The target was a NIPSNAP family protein from an unclassified Amycolatopsis.

Target sequence: MITCVVDYVIDPAKITEFERFAHAWMRLVAREGGAHHGYFLPAEGASDEARALFSFESLAAYEQYRALFGVDPEFIAADRIRDESGCVVRYRRTFLRPLLPDDD

Starting antibody Fv, numbered sequentially along each chain: VH: EVQLVESGGGLVQPKGSLKLSCAASGFTVTKSFGNWVRQAPGKGLEWVARILSKALNYATYYADSVKDRFTISRDDSQSMLYLQMNNLKTEDTAMYYCVRTYKSEGDSNGVVLLQYWGQGTLVTVSA VL: DIQMTQSTSSLSASLGDRVTISCRASQDILFAVNWYQQKPDGTVKVLIYYADKLYSGVPSRFSGSGSGTDYSLTISNLEQEDIATYFCQQESLSSVTFGGGTKLEIK

In silico complex, binder last:
Amino acid sequence: MITCVVDYVIDPAKITEFERFAHAWMRLVAREGGAHHGYFLPAEGASDEARALFSFESLAAYEQYRALFGVDPEFIAADRIRDESGCVVRYRRTFLRPLLPDDD
Amino acid sequence: EVQLVESGGGLVQPKGSLKLSCAASGFTVTKSFGNWVRQAPGKGLEWVARILSKALNYATYYADSVKDRFTISRDDSQSMLYLQMNNLKTEDTAMYYCVRTYKSEGDSNGVVLLQYWGQGTLVTVSA
Amino acid sequence: DIQMTQSTSSLSASLGDRVTISCRASQDILFAVNWYQQKPDGTVKVLIYYADKLYSGVPSRFSGSGSGTDYSLTISNLEQEDIATYFCQQESLSSVTFGGGTKLEIK
């Protein structure tokens, strides 16, 4: 299992558009067999930092998911929210091996 | 110029088989998706099947009405799209359109997956 | 399994009129709607994609609008060549659905 962490710099004036983008993207990750762990929005401190976490079974599964970017209409529609509003200034992805608590 | 020419339509009896062909020219087919869309006489448009590009492992999708009876395929070296139709029914009677996608690098507004339409080939399934 | 409903199957209007054709999706489709024109000879062309974007070479009297589940195509300054059937289409990679069509006639 591999976890992708996305660190966002957002425009705080566009938080409503960012939330629409985030909701769309959570559905798309789930559709493609990923587990989305949520978006985390500014609360205290920096007003322009957000984070998202999601996991796939493998890097190969992640690559299949990524192959849909720019060709799948639902991905393009989700990107339209970001691109037309400018709610995301920049982002950075990090891939980590998850160490999760046991669910006994 | 983009051209799509369908062939292989005709009269066939129920439970019969037919293979439709579509020859493409005027664009790079290797990045293109392929589709078949049909229209029964006096009725609306119905999407039938799609095949994705090599980069997407030639994945295929079918309408529920034709699943397990129709097979979409492609031959990029010959710029061909195919529809093999088996166990044909009278409700499969329609004009069958070859419909392809070509994404221009200059089009920043997204992609139209049913972009270029052929003139159609008529399939009639009648006892 | 998204259904697209065009509640008006036939519409009559005069030359120069402004006409609006409606399309309703069974669920939120996030602008993933295209509009097509089918001429009486059977020729099909895309007019509008992603709800409101004008396809290259399409006259500016065509426009699209809407969001969520409700979308529309507007034809301003109706011309004789606009006699056609108009279809909305939900765009998805794995499943495609057309509305039933709206036949436009000129009085």

All structures and binding effects here were computed, not measured, and may be mistaken.

## Variant 1: light Y50V

Under light Y50V, the predicted affinity of the binder moved downward. In the starting design, this CDR-L2 tyrosine lay against P73 and I76 on a target helix and made a backbone hydrogen bond to target R80. Valine is shorter and branches close to the backbone, which may have suited the site poorly, but the variant could not be placed reliably on the target. The starting sequence remained the working design.

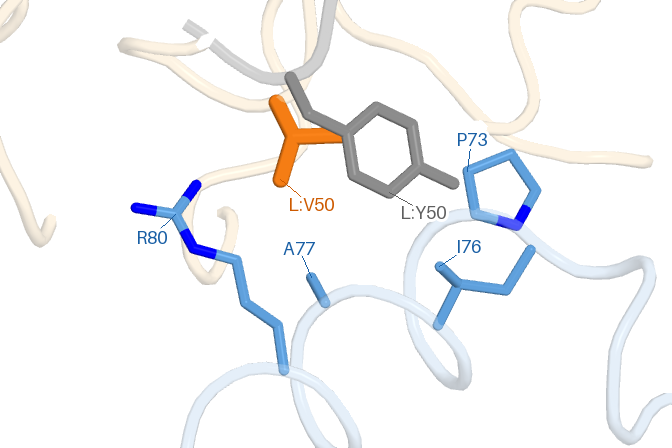
Light Y50V, with the old side chain in gray, the new one in orange, and target P73, I76, A77 and R80 in blue. These views use one predicted model apiece and draw its polar contacts as dashes; the text follows the consensus of the predictions, so the two can differ.

## Variant 2: light L30N and Y50P

The binder bearing light L30N and Y50P was predicted to stick to the target less well than the working design. Light L30, in CDR-L1, had only grazed target R20, A24, R27 and A77. Asparagine made that position polar, while proline removed the aromatic ring beside target P73 and I76. No dependable structure emerged, and this pair alone could not show which substitution was responsible. Neither was kept.

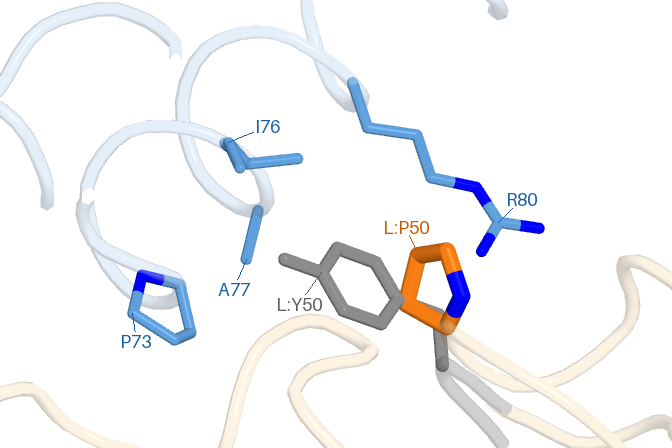
Light Y50P beside target P73, I76, A77 and R80.

## Variant 3: heavy L113I and light E91R

Introducing heavy L113I and light E91R lowered predicted binding. Both original residues, in CDR-H3 and CDR-L3 respectively, had rested on target P73. Isoleucine moved a branch point, and arginine added length and reversed a charge. Either could have disturbed the fit around the proline, although the new contacts were too uncertain to read. The pair was dropped.

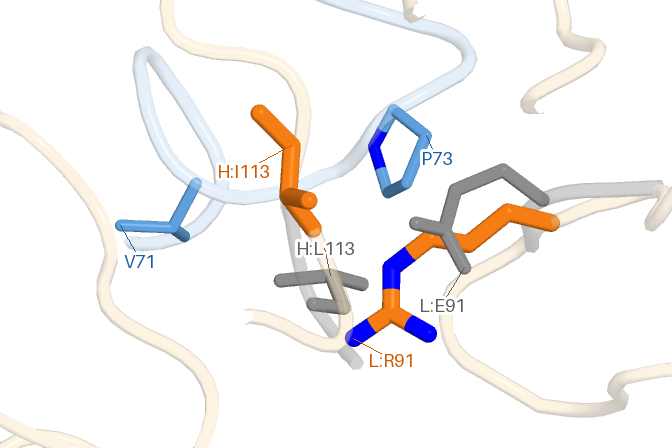
Light E91R and heavy L113I, laid onto the earlier design's pose near target V71 and P73.

## Variant 4: heavy L113G and light L30Q

Following heavy L113G and light L30Q, the modelled complex showed impaired binding. Glycine removed the side chain that had met target P73 and probably made CDR-H3 more flexible. Glutamine put a polar group where light L30 had skimmed the target. Lost hydrophobic contact was a plausible cause, with no trustworthy pose to confirm it, and the working design stayed unchanged.

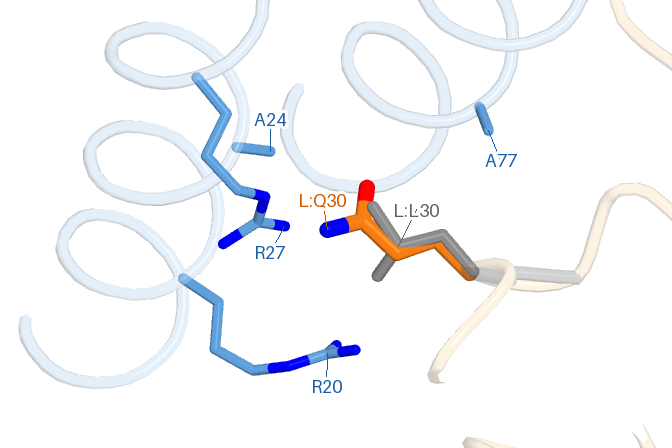
Light L30Q, overlaid on the earlier design's pose with target R20, A24, R27 and A77.

## Variant 5: light Y50P

The predicted grip of the light Y50P variant neither tightened nor loosened appreciably. Proline gave up the packing against target P73 and I76 but kept the backbone hydrogen bond to R80. Elsewhere, heavy V111 reached target P73 and light S92 formed a hydrogen bond to target E74, perhaps compensating.

The ring therefore seemed dispensable, so its loss alone could not explain the valine result. The comparison also implicated light L30N in variant 2, alone or in combination with proline. Y50P was not carried forward.

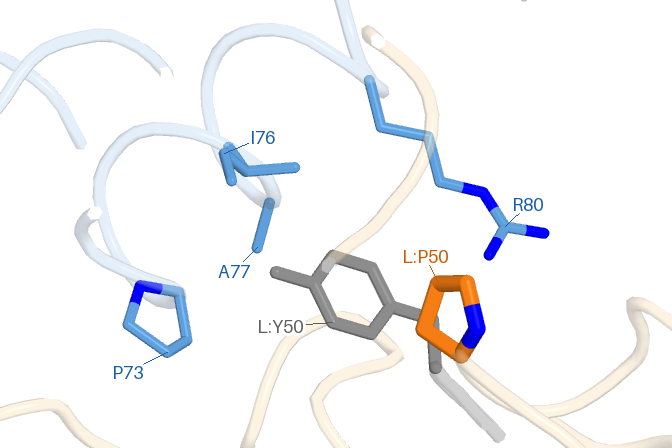
Light Y50P with target P73, I76, A77 and R80.

## Variant 6: heavy F33Y

Under heavy F33Y, computed affinity fell. This CDR-H1 phenylalanine had made only glancing contact with target V71. Tyrosine adds just a hydroxyl, which can be costly in a nonpolar spot without a hydrogen-bond partner. However, the variant's placement was uncertain, and so faint a contact did not explain the loss. Phenylalanine stayed.

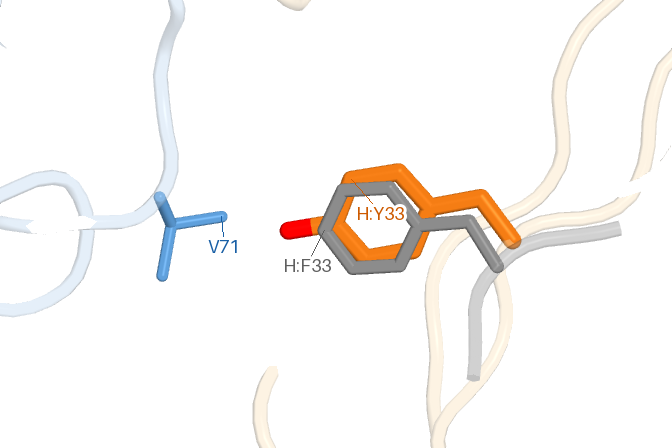
Heavy F33Y next to target V71.

## Variant 7: light F31W

The binder bearing light F31W was predicted to stick better than the working design. Phenylalanine at this CDR-L1 position had leaned on target R80, and tryptophan kept that contact while extending to I81. Its larger ring system probably helped by covering both the arginine and the neighboring hydrophobic side chain. Although heavy V111 lost contact with target I76, this variant became the working design.

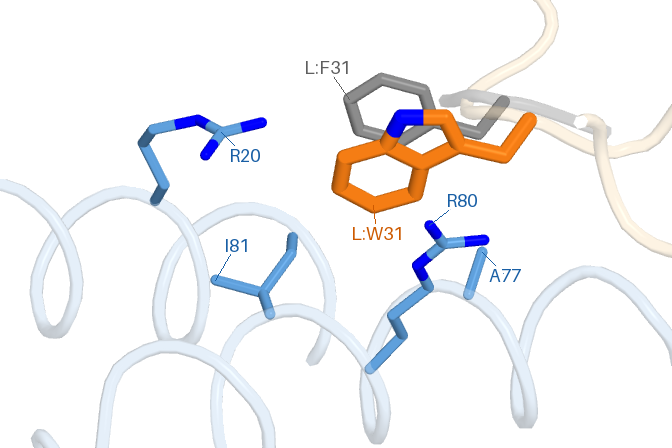
Light F31W among target R20, A77, R80 and I81.

## Variant 8: heavy L56S and light L30S

Introducing heavy L56S and light L30S sharply lowered predicted binding. In the working design, heavy L56 of CDR-H2 sat against target A67 and L68, and light L30 now rested on target A77. Small, polar serines would be poor replacements against these nonpolar partners. No reliable pose was found, and the two effects could not be separated. Both leucines were retained.

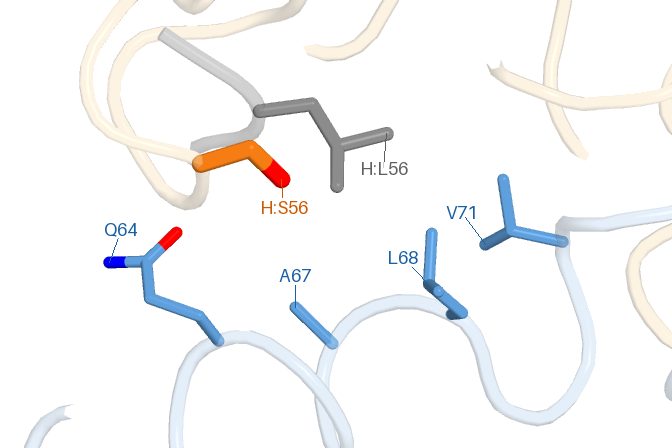
Heavy L56S near target Q64, A67, L68 and V71.

## Variant 9: light D52Q

Following light D52Q, the complex showed severely impaired binding in the prediction. The CDR-L2 aspartate had formed a salt bridge with target R80. Glutamine can make hydrogen bonds but has no negative charge to pair with arginine. Losing that pairing was the likeliest explanation, though the variant's own contacts remained unresolved. The aspartate was kept.

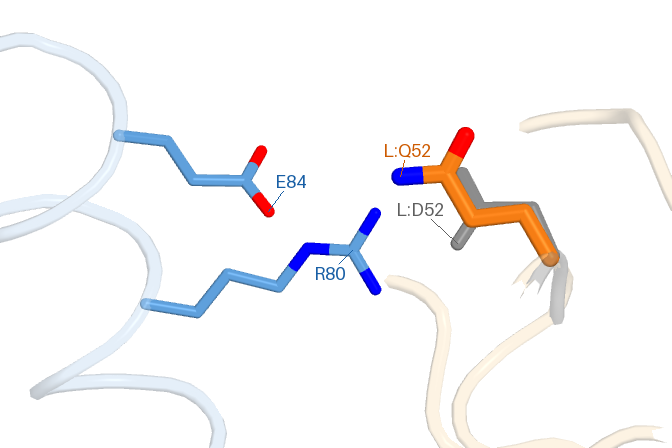
Light D52Q, placed on the earlier design's pose beside target R80 and E84.

## Variant 10: light A32L

The modelled grip of the light A32L variant tightened. Alanine at this CDR-L1 position had made no consistent contact, whereas leucine reached target P73, E74 and A77. The longer hydrophobic side chain apparently filled unused space along the helix. Heavy V111 also picked up target V71 and I76, and light L30 met target I81. The substitution joined light F31W in the working design.

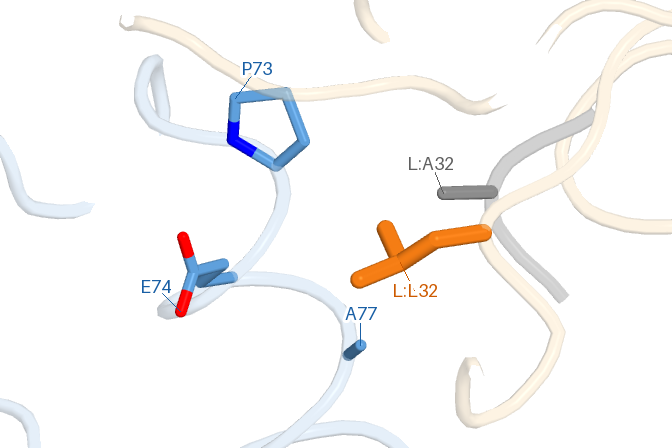
Light A32L with target P73, E74 and A77.

## Variant 11: light Y50R and D52S

Under light Y50R and D52S, predicted affinity dropped steeply. Light Y50 had covered target P73 and I76, and light D52 had paired with target R80. The substitutions removed a negative charge and added a positive one near that arginine, so repulsion was a reasonable suspect. This agreed with variant 9, but there was no credible structure to check. Neither was adopted.

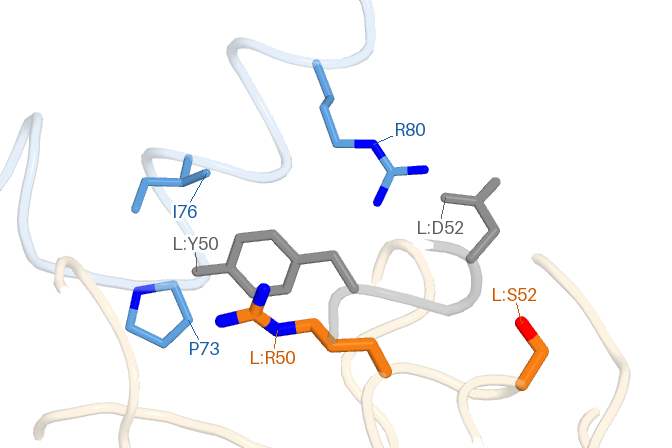
Light Y50R and D52S near target P73, I76 and R80.

## Variant 12: heavy L113F and light Y50F

The binder bearing heavy L113F and light Y50F was expected to hold the target better than the working design. Light F50 no longer touched target P73, lying instead across I76, A77 and R80 with the backbone hydrogen bond to R80 intact. Heavy F113 lost the leucine's contact with target P73 and found no lasting replacement.

Meanwhile, heavy V111 took up target P73, and heavy K103 regained a hydrogen bond to the target G70 backbone that had been present at the start. Heavy F33 let go of target V71, and heavy L56 of target A67 and L68. The benefit may have come from this broader resettling, and neither substitution could be credited alone. Both entered the working design.

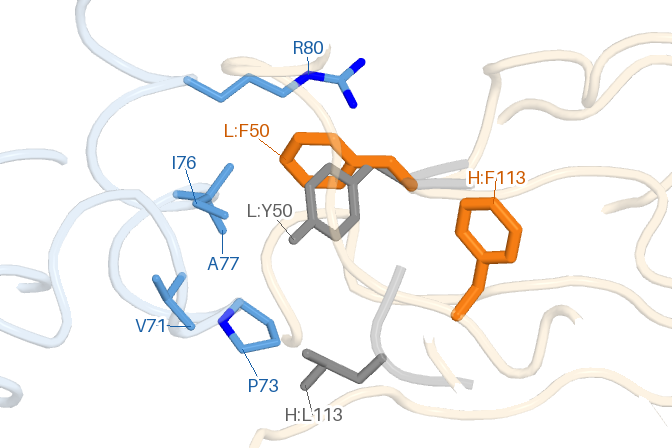
Light Y50F and heavy L113F with target V71, P73, I76, A77 and R80.

## Variant 13: heavy F113R and light F50Y

Introducing heavy F113R and light F50Y greatly lowered computed binding. The restored tyrosine kept the phenylalanine's contacts and added hydrogen bonds to the backbone of target I76 and A77. Heavy position 113 had no steady target contact before or after. Heavy F33 and L56 recovered their packing, but heavy V111 left target P73, and light D28 lost a salt bridge with target R20.

These mixed changes did not readily explain so large a fall. Since tyrosine had served in earlier working designs, a charge at the previously hydrophobic heavy position 113 was the stronger suspect, though it was never tested alone. The pair was discarded.

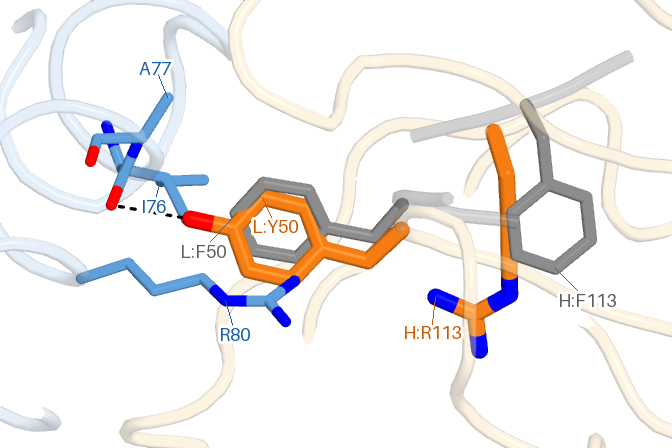
Light F50Y and heavy F113R with target I76, A77 and R80.

## Variant 14: heavy K103S and E105K

Following heavy K103S and E105K, both in CDR-H3, the complex showed weaker predicted binding. Serine lost the lysine's hydrogen bond to the backbone of target G70, and heavy V111 slipped off target P73. Neither glutamate nor lysine at heavy position 105 engaged the target consistently, leaving the role of the charge reversal unclear. The working design was unchanged.

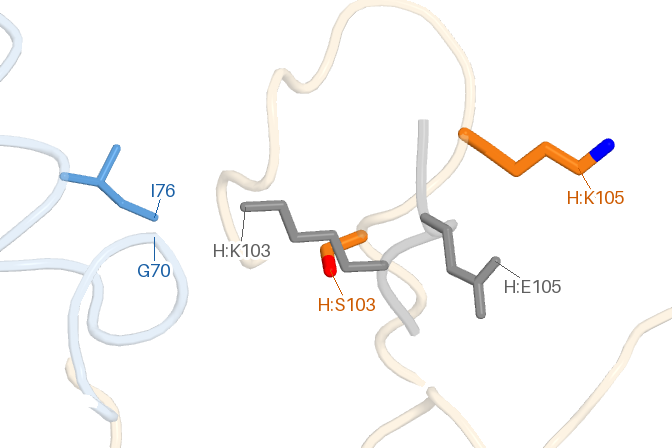
Heavy K103S and E105K with target G70 and I76.

## Variant 15: heavy K103S

The predicted grip of the heavy K103S variant loosened. The hydrogen bond to target G70 disappeared again, as did the contact between heavy V111 and target P73. New packing of heavy V112 on target P73 and light S92 on target E74 evidently did not make up the difference. K103S was thus unfavorable by itself, probably because serine was too short to reach the target loop, and lysine was retained.

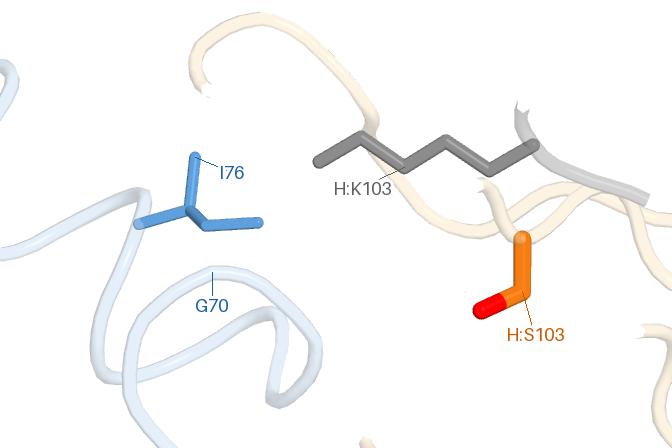
Heavy K103S near target G70 and I76.

## The design and its lessons

The best design was variant 12: VH: EVQLVESGGGLVQPKGSLKLSCAASGFTVTKSFGNWVRQAPGKGLEWVARILSKALNYATYYADSVKDRFTISRDDSQSMLYLQMNNLKTEDTAMYYCVRTYKSEGDSNGVVFLQYWGQGTLVTVSA VL: DIQMTQSTSSLSASLGDRVTISCRASQDILWLVNWYQQKPDGTVKVLIYFADKLYSGVPSRFSGSGSGTDYSLTISNLEQEDIATYFCQQESLSSVTFGGGTKLEIK

It carried light F31W, A32L and Y50F together with heavy L113F. It was predicted to bind far better than the starting antibody, although confidence in its modelled interface was only moderate.

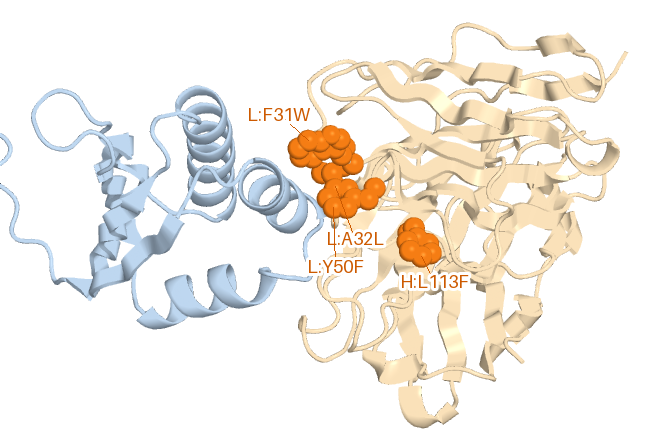
The final complex, with the target in pale blue, the binder in pale orange, and side chains that differ from the start as orange spheres.

The predictions favored hydrophobic coverage of the target helix from P73 to I81, mostly by the light chain. The clearest gains came from tryptophan at light 31, against target R80 and I81, and leucine at light 32, against target P73, E74 and A77. Light L30, E91 and L93 and heavy V111 completed that surface. Phenylalanines at light 50 and heavy 113 were favored as a pair, although light 50 had also tolerated proline.

Among polar contacts, the predictions favored a negative charge at light 52 facing target R80 and a long hydrogen-bond donor at heavy 103 reaching target G70. Light D28 also paired with target R20, but was never varied.

They disfavored neutralizing light D52, shortening heavy K103, and placing valine at light 50 or tyrosine at heavy 33. On the less direct evidence of paired substitutions, they also argued against polar replacements for light L30 and heavy L56, glycine at heavy 113, and arginine at light 50, light 91 or heavy 113.